The binder covers a surface of bacterial isopentenyl-diphosphate Delta-isomerase made mostly of strands and loops, with an exposed phenylalanine and tryptophan and, on a helix, a pair of arginines.

The target's sequence is: MLETVILVDEKDHPFGTQEKLAAHTIPQRHRAFSVFIFNTQGETLIQRRALGKYHSPGLWANSCCGHPRPGEKVDLAASRRLHEELGFTCPLSPLTTVCYTLKLEKNMWELEYTHVFKGTYEGAIEPNPEEVCEMKWVPPETLRRDVLAHPTHYARWFRLYVLKHFEDIFGSAYLAGSSRI

We start from this 72-residue minibinder: QEPFDRKATEEETEEMIEKILALYEQQKVSPANPIFANMTAKEFVDFYMKNYSEILKFFPGDFEEQLRRRVQ

Here is the predicted structure of the unmutated complex.
């Protein structure tokens, strides 16, 4: 099945569409989303990509990422994909946007304008085994140290989020993890 | 050194140039992307390099010159 992405300029203005694989191989900038789920202790949910994934198999990444379809609002796309990959939904709040260019293996690229969302969730998680082989909750400070020590365990976009956008994504998690009593 | 710090080989460079030129031909006739319908190949290369110049750091310094020669 062909999956189609929304082509955008550096300011997220749409100008066309492209088949997903082609947008990663030619390449062309397209709209994306990333979701970071937190528990009430301020830990973030990370996933290990299934071993059958075309790129970055077996690498750790944020809770969920993907691409809105043509005509799909990006927040609804994030909720849809969260449900498809992890079996739940929760309210998602926009945190930031990141426009980046990354080279990946197999002469693939990520040129993305990415909308980053935050959600809080404590309930049951039903990961789709075709997409996710492992999950864990991790404190953000522990995550940052491990990404620095073992970068090759993590997907390249996730390294960028953790190392270049830490405060924008995880800054409020310190407060959520604090006890005042 | 990061594995992605190396410059593309001559073969990889030619492959990327061919992909960009093929993209023009595909997009020019696509109803999904009407902004390209009236572009010349030269105008499309101008658009591509304006919007995706970050890729240049992975290719030899004459990459843009090589690409532009193909659409003279």
């Amino acid at each position: 099945m062909l999956e189609t992405v929304i082509l955008v300029d550096e300011k997220d203005h749409p100008f066309g569409t492209q088949e997903k694989l082609a947008a990663h191989t030619i390449p062309q900038r397209h709209r994306a989303f990333s979701v970071f789920i937190f528990n009430t202790q301020g830990e973030t949910l990370i996933q290990r990509r299934a071993l059958g994934k075309y790129h970055s198999p077996g690498l750790w990444a944020n809770s969920c990422c993907g691409h809105p379809r043509p005509g799909e609002k990006v927040d609804l796309a994030a909720s849809r994909r969260l449900h498809e990959e992890l079996g739940f939904t929760c309210p998602l709040s926009p945190l930031t946007t990141v426009c980046y260019t990354l080279k990946l293996e197999k002469n693939m690229w990520e040129l993305e304008y990415t909308h980053v969302f935050k959600g809080t969730y404590e309930g049951a998680i039903e990961p789709n085994p075709e997409e996710v082989c492992e999950m864990k909750w991790v404190p953000p400070e522990t995550l940052r140290r491990d990404v620095l020590a073992h970068p090759t365990h993590y997907a390249r976009w996730f390294r960028l989020y953790v190392l270049k956008h830490f405060e924008d994504i995880f800054g409020s998690a310190y407060l959520a993890g604090s006890s005042r009593i | 050194q990061e594995p992605f710090d190396r410059k593309a080989t001559e073969e990889e460079t030619e492959e990327m140039i061919e992909k960009i030129l093929a993209l023009y031909e595909q997009q020019k006739v696509s109803p999904a992307n009407p902004i390209f319908a009236n572009m010349t190949a030269k105008e499309f290369v101008d658009f591509y390099m304006k919007n995706y110049s970050e890729i240049l750091k992975f290719f030899p310094g004459d990459f843009e010159e090589q690409l532009r020669r193909r659409v003279q």

Each variant is made from the running best, initially this design, and compared with it. All the structures and binding effects we discuss are computed, not measured in a laboratory.

## Position 33

Can you tell me whether p.Asn33His loses or gains affinity? It is predicted to lose affinity, so we keep the starting design. Binder Asn33 hydrogen-bonds to the backbone of target Thr17, whereas histidine rests against target Phe15. The ring contact probably cannot repay the lost bond.

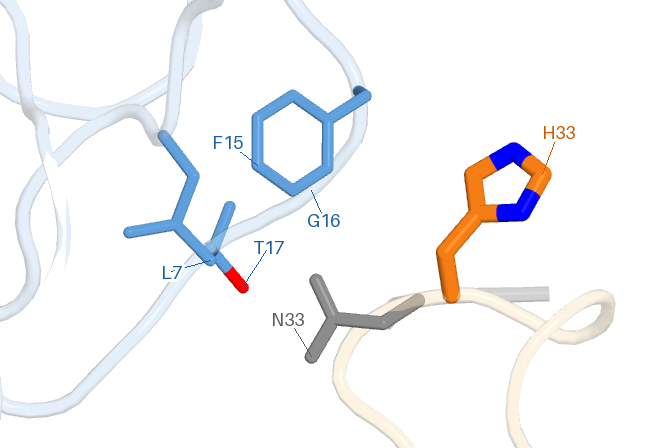
The p.Asn33His change, with the old side chain gray, the new one orange, and target Leu7, Phe15, Gly16 and Thr17 blue. The close-ups each come from a single predicted structure, whose polar contacts are dashed; the discussion ignores those that don't recur across predictions.

## Position 51

Is it true that p.Asn51Gln binds more poorly? No, it is predicted to bind more strongly and becomes the running best. In the binder's second helix, Asn51 makes a backbone hydrogen bond to target Arg29, while glutamine only grazes target Asp9, Glu10 and Arg29. Contacts elsewhere both form and break, leaving no clear explanation for the gain.

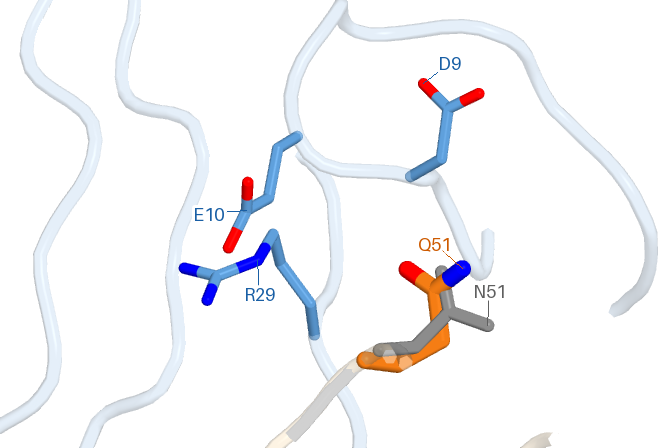
The p.Asn51Gln change beside target Asp9, Glu10 and Arg29.

## Position 4

Is the binder improved by p.Phe4Tyr? It appears not; predicted binding hardly moves, and phenylalanine stays. Binder Phe4, in a loop, touches target Lys103, Leu104, Glu105 and Arg156. Tyrosine keeps only Glu105 and Arg156, suggesting that the others are dispensable or offset by binder Met16 reaching target Trp109.

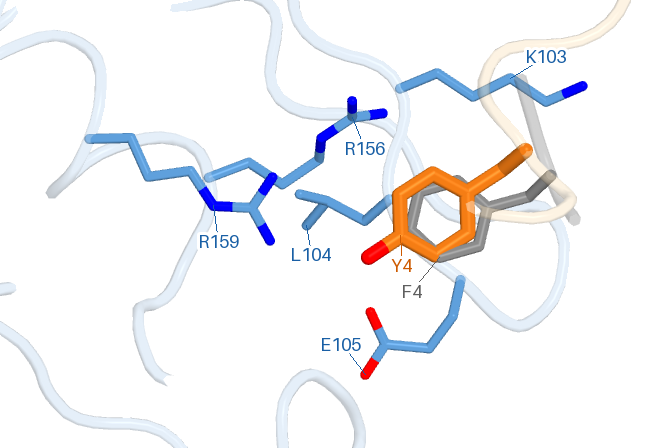
The p.Phe4Tyr change near target Lys103, Leu104, Glu105 and Arg156.

## Position 52

Does p.Tyr52Asn outperform the running best? Yes, in the prediction it does, and we carry it forward. Both residues, on the second helix, hydrogen-bond to the backbone of target Arg29 and touch target Leu111. Tyrosine's packing against target Gln28 and Arg29 goes, but binder Tyr48 settles onto target Pro27. Perhaps the smaller residue keeps the useful bond while letting its neighbours fit better.

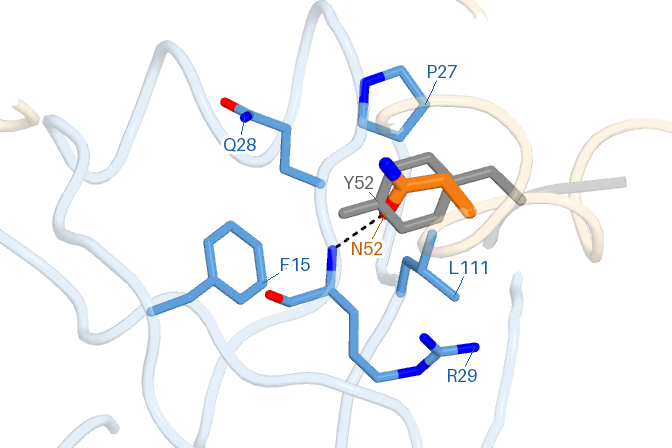
The p.Tyr52Asn change among target Pro27, Gln28, Arg29 and Leu111.

## Position 3

Would you say p.Pro3Glu loses or gains affinity? Neither, as computed, so proline stays. Neither residue holds a lasting contact with the target. The variant loses binder Glu2's salt bridge to target Arg156 and brings binder Arg6 near the similarly charged target Lys103, apparently at little cost.

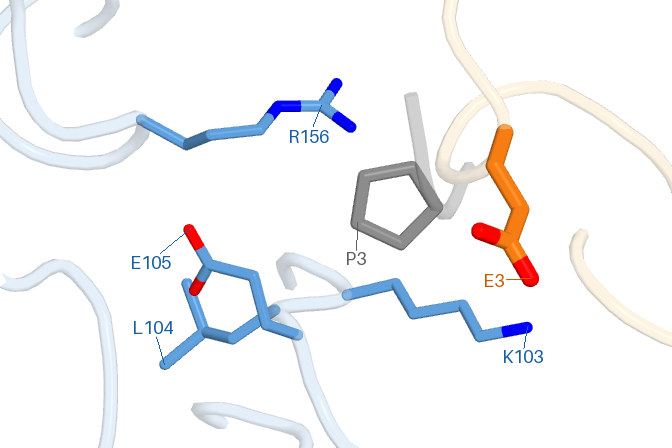
The p.Pro3Glu change with target Lys103, Leu104, Glu105 and Arg156.

## Position 52 again

Suppose a colleague thinks p.Asn52Phe weakens binding: would you agree? The prediction does, and we retain asparagine. Phenylalanine lies against target Pro27, giving up target Leu111 and the bond to the Arg29 backbone. Tyrosine and asparagine both have a polar group for that bond, and its absence plausibly explains the loss.

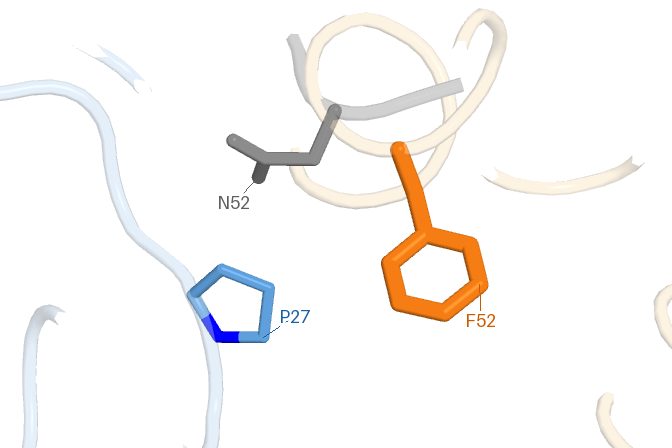
The p.Asn52Phe change beside target Pro27, with the old binder laid onto the new pose.

## Position 2

Does p.Glu2Asp improve the binder? Apparently not; modelled binding is much the same, and glutamate remains. Either acid forms salt bridges from this loop to target Arg156 and Arg159, though the shorter aspartate no longer touches target Thr152. Charge seems to matter more than reach.

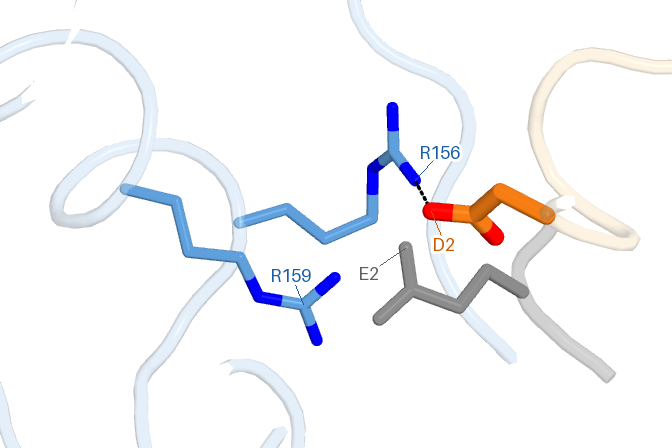
The p.Glu2Asp change by target Arg156 and Arg159, with the old binder overlaid on the new pose.

## Position 4 again

Does p.Phe4Ser bind better than the running best? No, they are predicted to perform alike, so serine is not adopted. It still touches target Lys103 and replaces the ring's packing against target Arg156 with a hydrogen bond. A small polar residue can apparently stand in for an aromatic one on this charged patch.

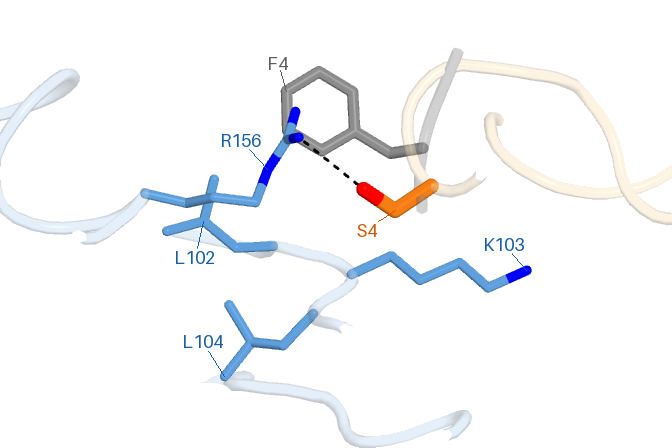
The p.Phe4Ser change near target Lys103, Leu104 and Arg156.

## Position 55

Does affinity rise or fall with p.Ile55Gln? It falls in the prediction, and we keep isoleucine. Both side chains reach from the second helix to target Pro27 and Trp109, while nearby contacts rearrange. These largely nonpolar rings probably suit a hydrocarbon better than an amide, which pays a price for leaving water.

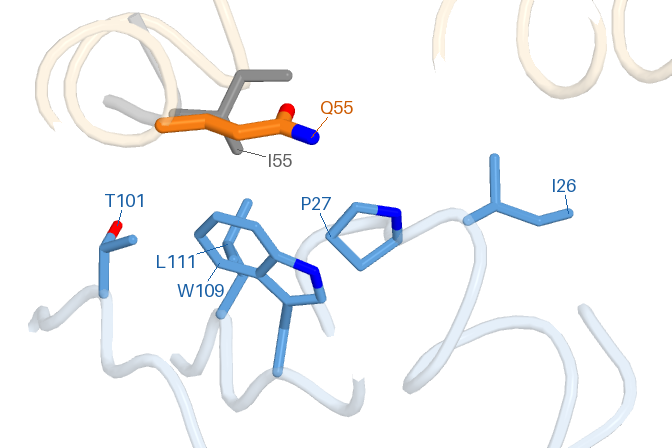
The p.Ile55Gln change among target Ile26, Pro27, Trp109 and Leu111.

## Positions 4 and 27

Is it true that p.Phe4Gln together with p.Gln27Phe binds more poorly? No, predicted binding strengthens, and both changes enter the running best. Binder Gln4 keeps target Arg156 and trades target Lys103 for Leu104. On the first helix, binder Gln27 only brushes target Gln18, whereas phenylalanine lies against both Gln18 and Leu7.

Binder Ile35 also regains target Phe15, and binder Ile55 regains target Leu111. The new ring is a tempting explanation, since it covers nonpolar surface, but neither change is tried alone and we cannot divide the credit.

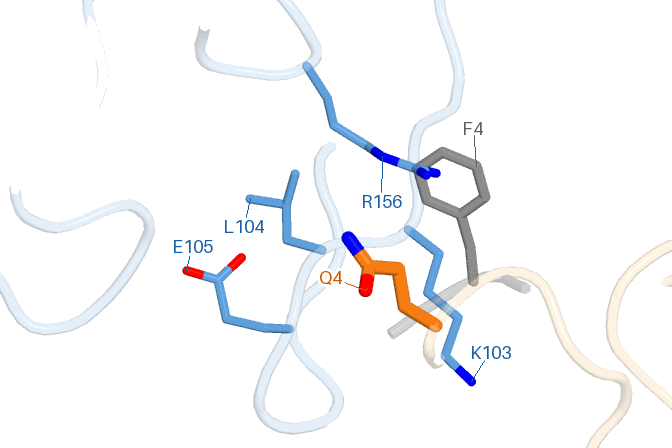
The p.Phe4Gln change near target Lys103, Leu104 and Arg156, with the old binder superimposed on the new pose.

## Position 23

Is the binder improved by p.Leu23Ala? It appears not; computed binding worsens, so leucine stays. Binder Leu23 extends from the first helix to target Gln28, while alanine touches target Ile26 instead. A lone methyl group probably leaves empty some of the space that leucine fills.

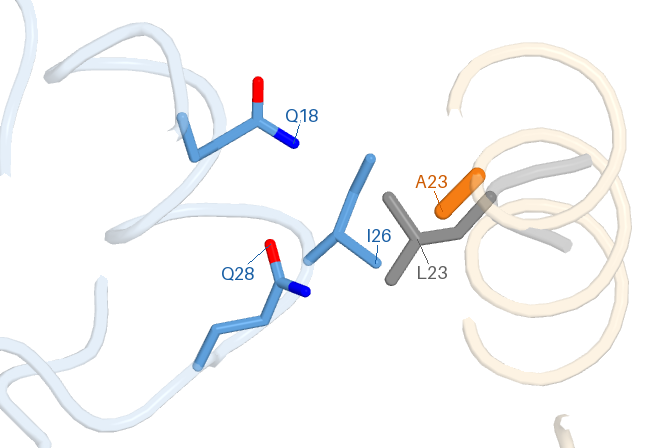
The p.Leu23Ala change with target Gln18, Ile26 and Gln28.

## Position 59

Does p.Phe59His outperform the running best? No, it is predicted to underperform and is set aside. Either ring at this loop position meets target Trp109. Histidine is smaller and more polar, which likely makes it a poorer partner for tryptophan's broad hydrophobic surface.

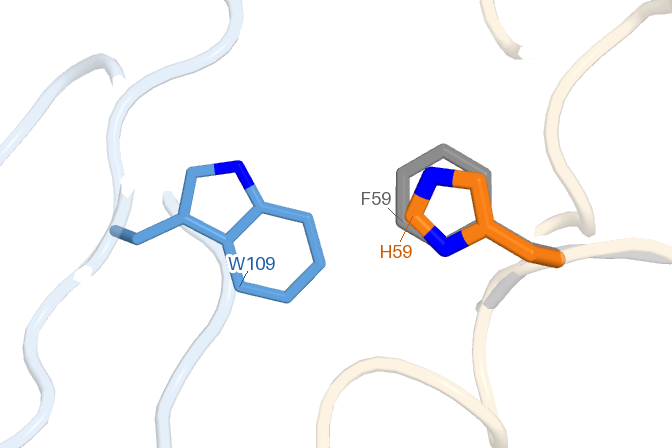
The p.Phe59His change beside target Trp109.

## Position 51 again

Can you tell me whether the reversal p.Gln51Asn loses or gains affinity? Neither is predicted, and glutamine remains. Binder Gln51 now rests against target Asp9 and Phe15, while asparagine keeps only Asp9. Glutamine's earlier advantage may therefore depend on the rest of the binder, including the since-altered position 52.

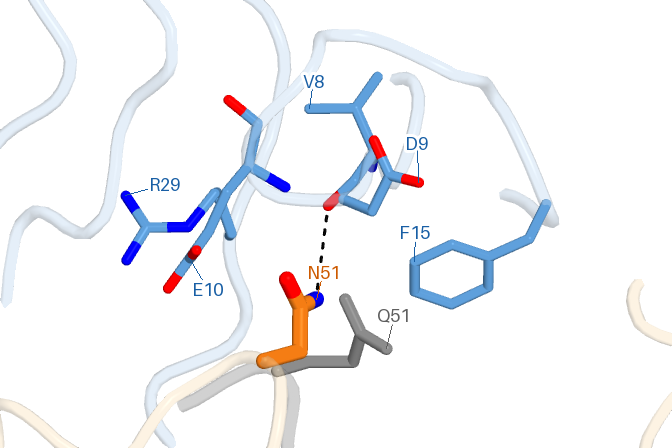
The p.Gln51Asn change near target Asp9, Glu10, Phe15 and Arg29.

## Position 20

Would a colleague be justified in expecting weaker binding from p.Ile20Leu? No, predicted binding is comparable, and we stay with isoleucine. Both isomers merely skim target Ile26 from the first helix, so moving the side chain's branch presumably alters little at the interface.

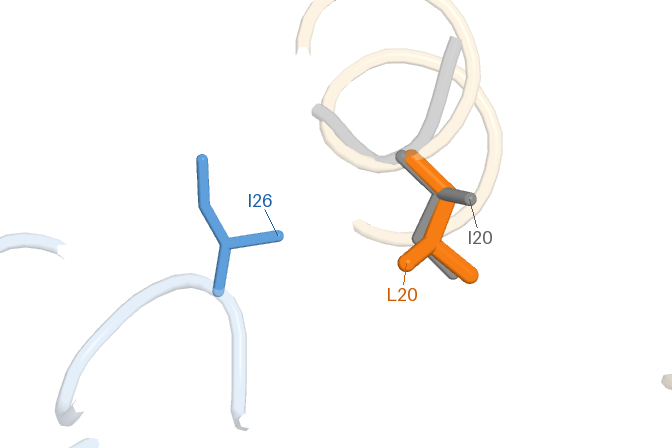
The p.Ile20Leu change beside target Ile26.

## Positions 23 and 33

Is the binder improved by combining p.Leu23Ala and p.Asn33Leu? It appears not; modelled binding worsens, and neither is kept. Binder Ala23 again trades target Gln28 for Ile26. Binder Leu33 still touches target Gly16, but its side chain cannot hydrogen-bond to target Thr17.

Although binder Ala32 makes a backbone bond to that threonine, binder Phe27 shifts from target Leu7 and Gln18 to Gln28. Since p.Leu23Ala is unfavorable alone, we cannot say what p.Asn33Leu contributes.

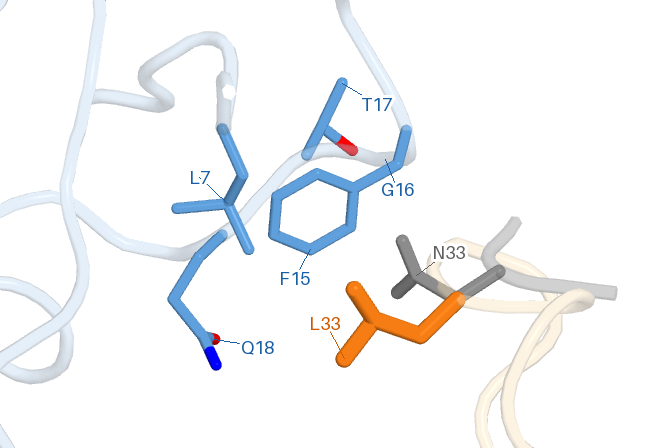
The p.Asn33Leu change among target Phe15, Gly16, Thr17 and Gln18.

## Position 26

Does p.Gln26His outperform the running best? No, their computed binding is alike, and glutamine stays. Binder Gln26, on the first helix, hydrogen-bonds to target Gln18, which histidine scarcely reaches. That bond may be worth little in competition with water, or binder Phe27's added contact with target Gln28 may compensate.

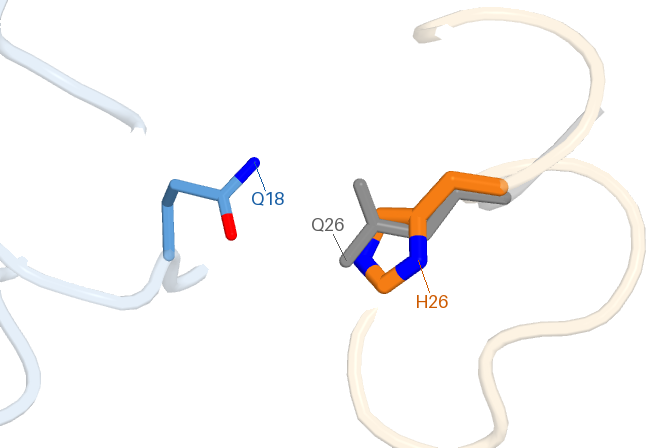
The p.Gln26His change beside target Gln18.

## What the target wants

The best design overall carries p.Phe4Gln, p.Gln27Phe, p.Asn51Gln and p.Tyr52Asn. It is predicted to bind far better than the start, and its interface is modelled with confidence.

Its sequence is: QEPQDRKATEEETEEMIEKILALYEQFKVSPANPIFANMTAKEFVDFYMKQNSEILKFFPGDFEEQLRRRVQ

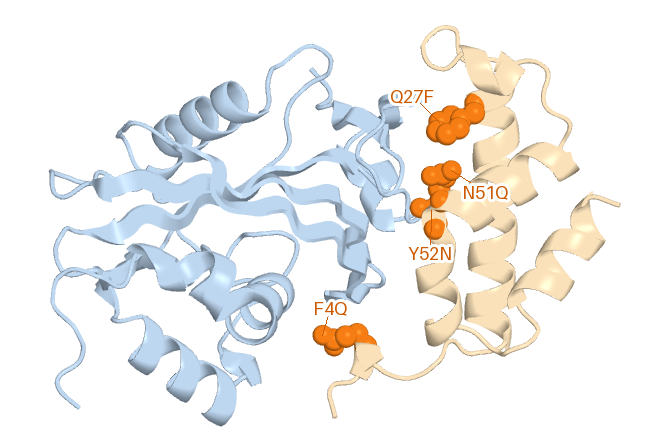
The whole complex, with the target pale blue, the binder pale orange, and side chains that differ from the start as orange spheres.

The predictions favor substantial hydrophobic side chains at three binder positions: Leu23 against target Gln28, Ile55 against target Pro27, Trp109 and Leu111, and Phe59 against Trp109. Binder Phe27, over target Leu7 and Gln18, is favored in company with binder Gln4. Binder Ile35, Phe36 and Phe47 cover target Phe15, though no variant tests them.

Where the target offers its backbone, the predictions favor compact polar partners: binder Asn33 for target Thr17, and binder Asn52 for target Arg29. Either acid at binder position 2 suits target Arg156 and Arg159, positions 3, 4, 20 and 26 tolerate the alternatives tried, and glutamine's advantage at 51 seems to depend on context. The changes to avoid, by these predictions, are shrinking binder position 23, making 55 or 59 more polar, and giving up the hydrogen bonds that 33 and 52 make to the target's backbone.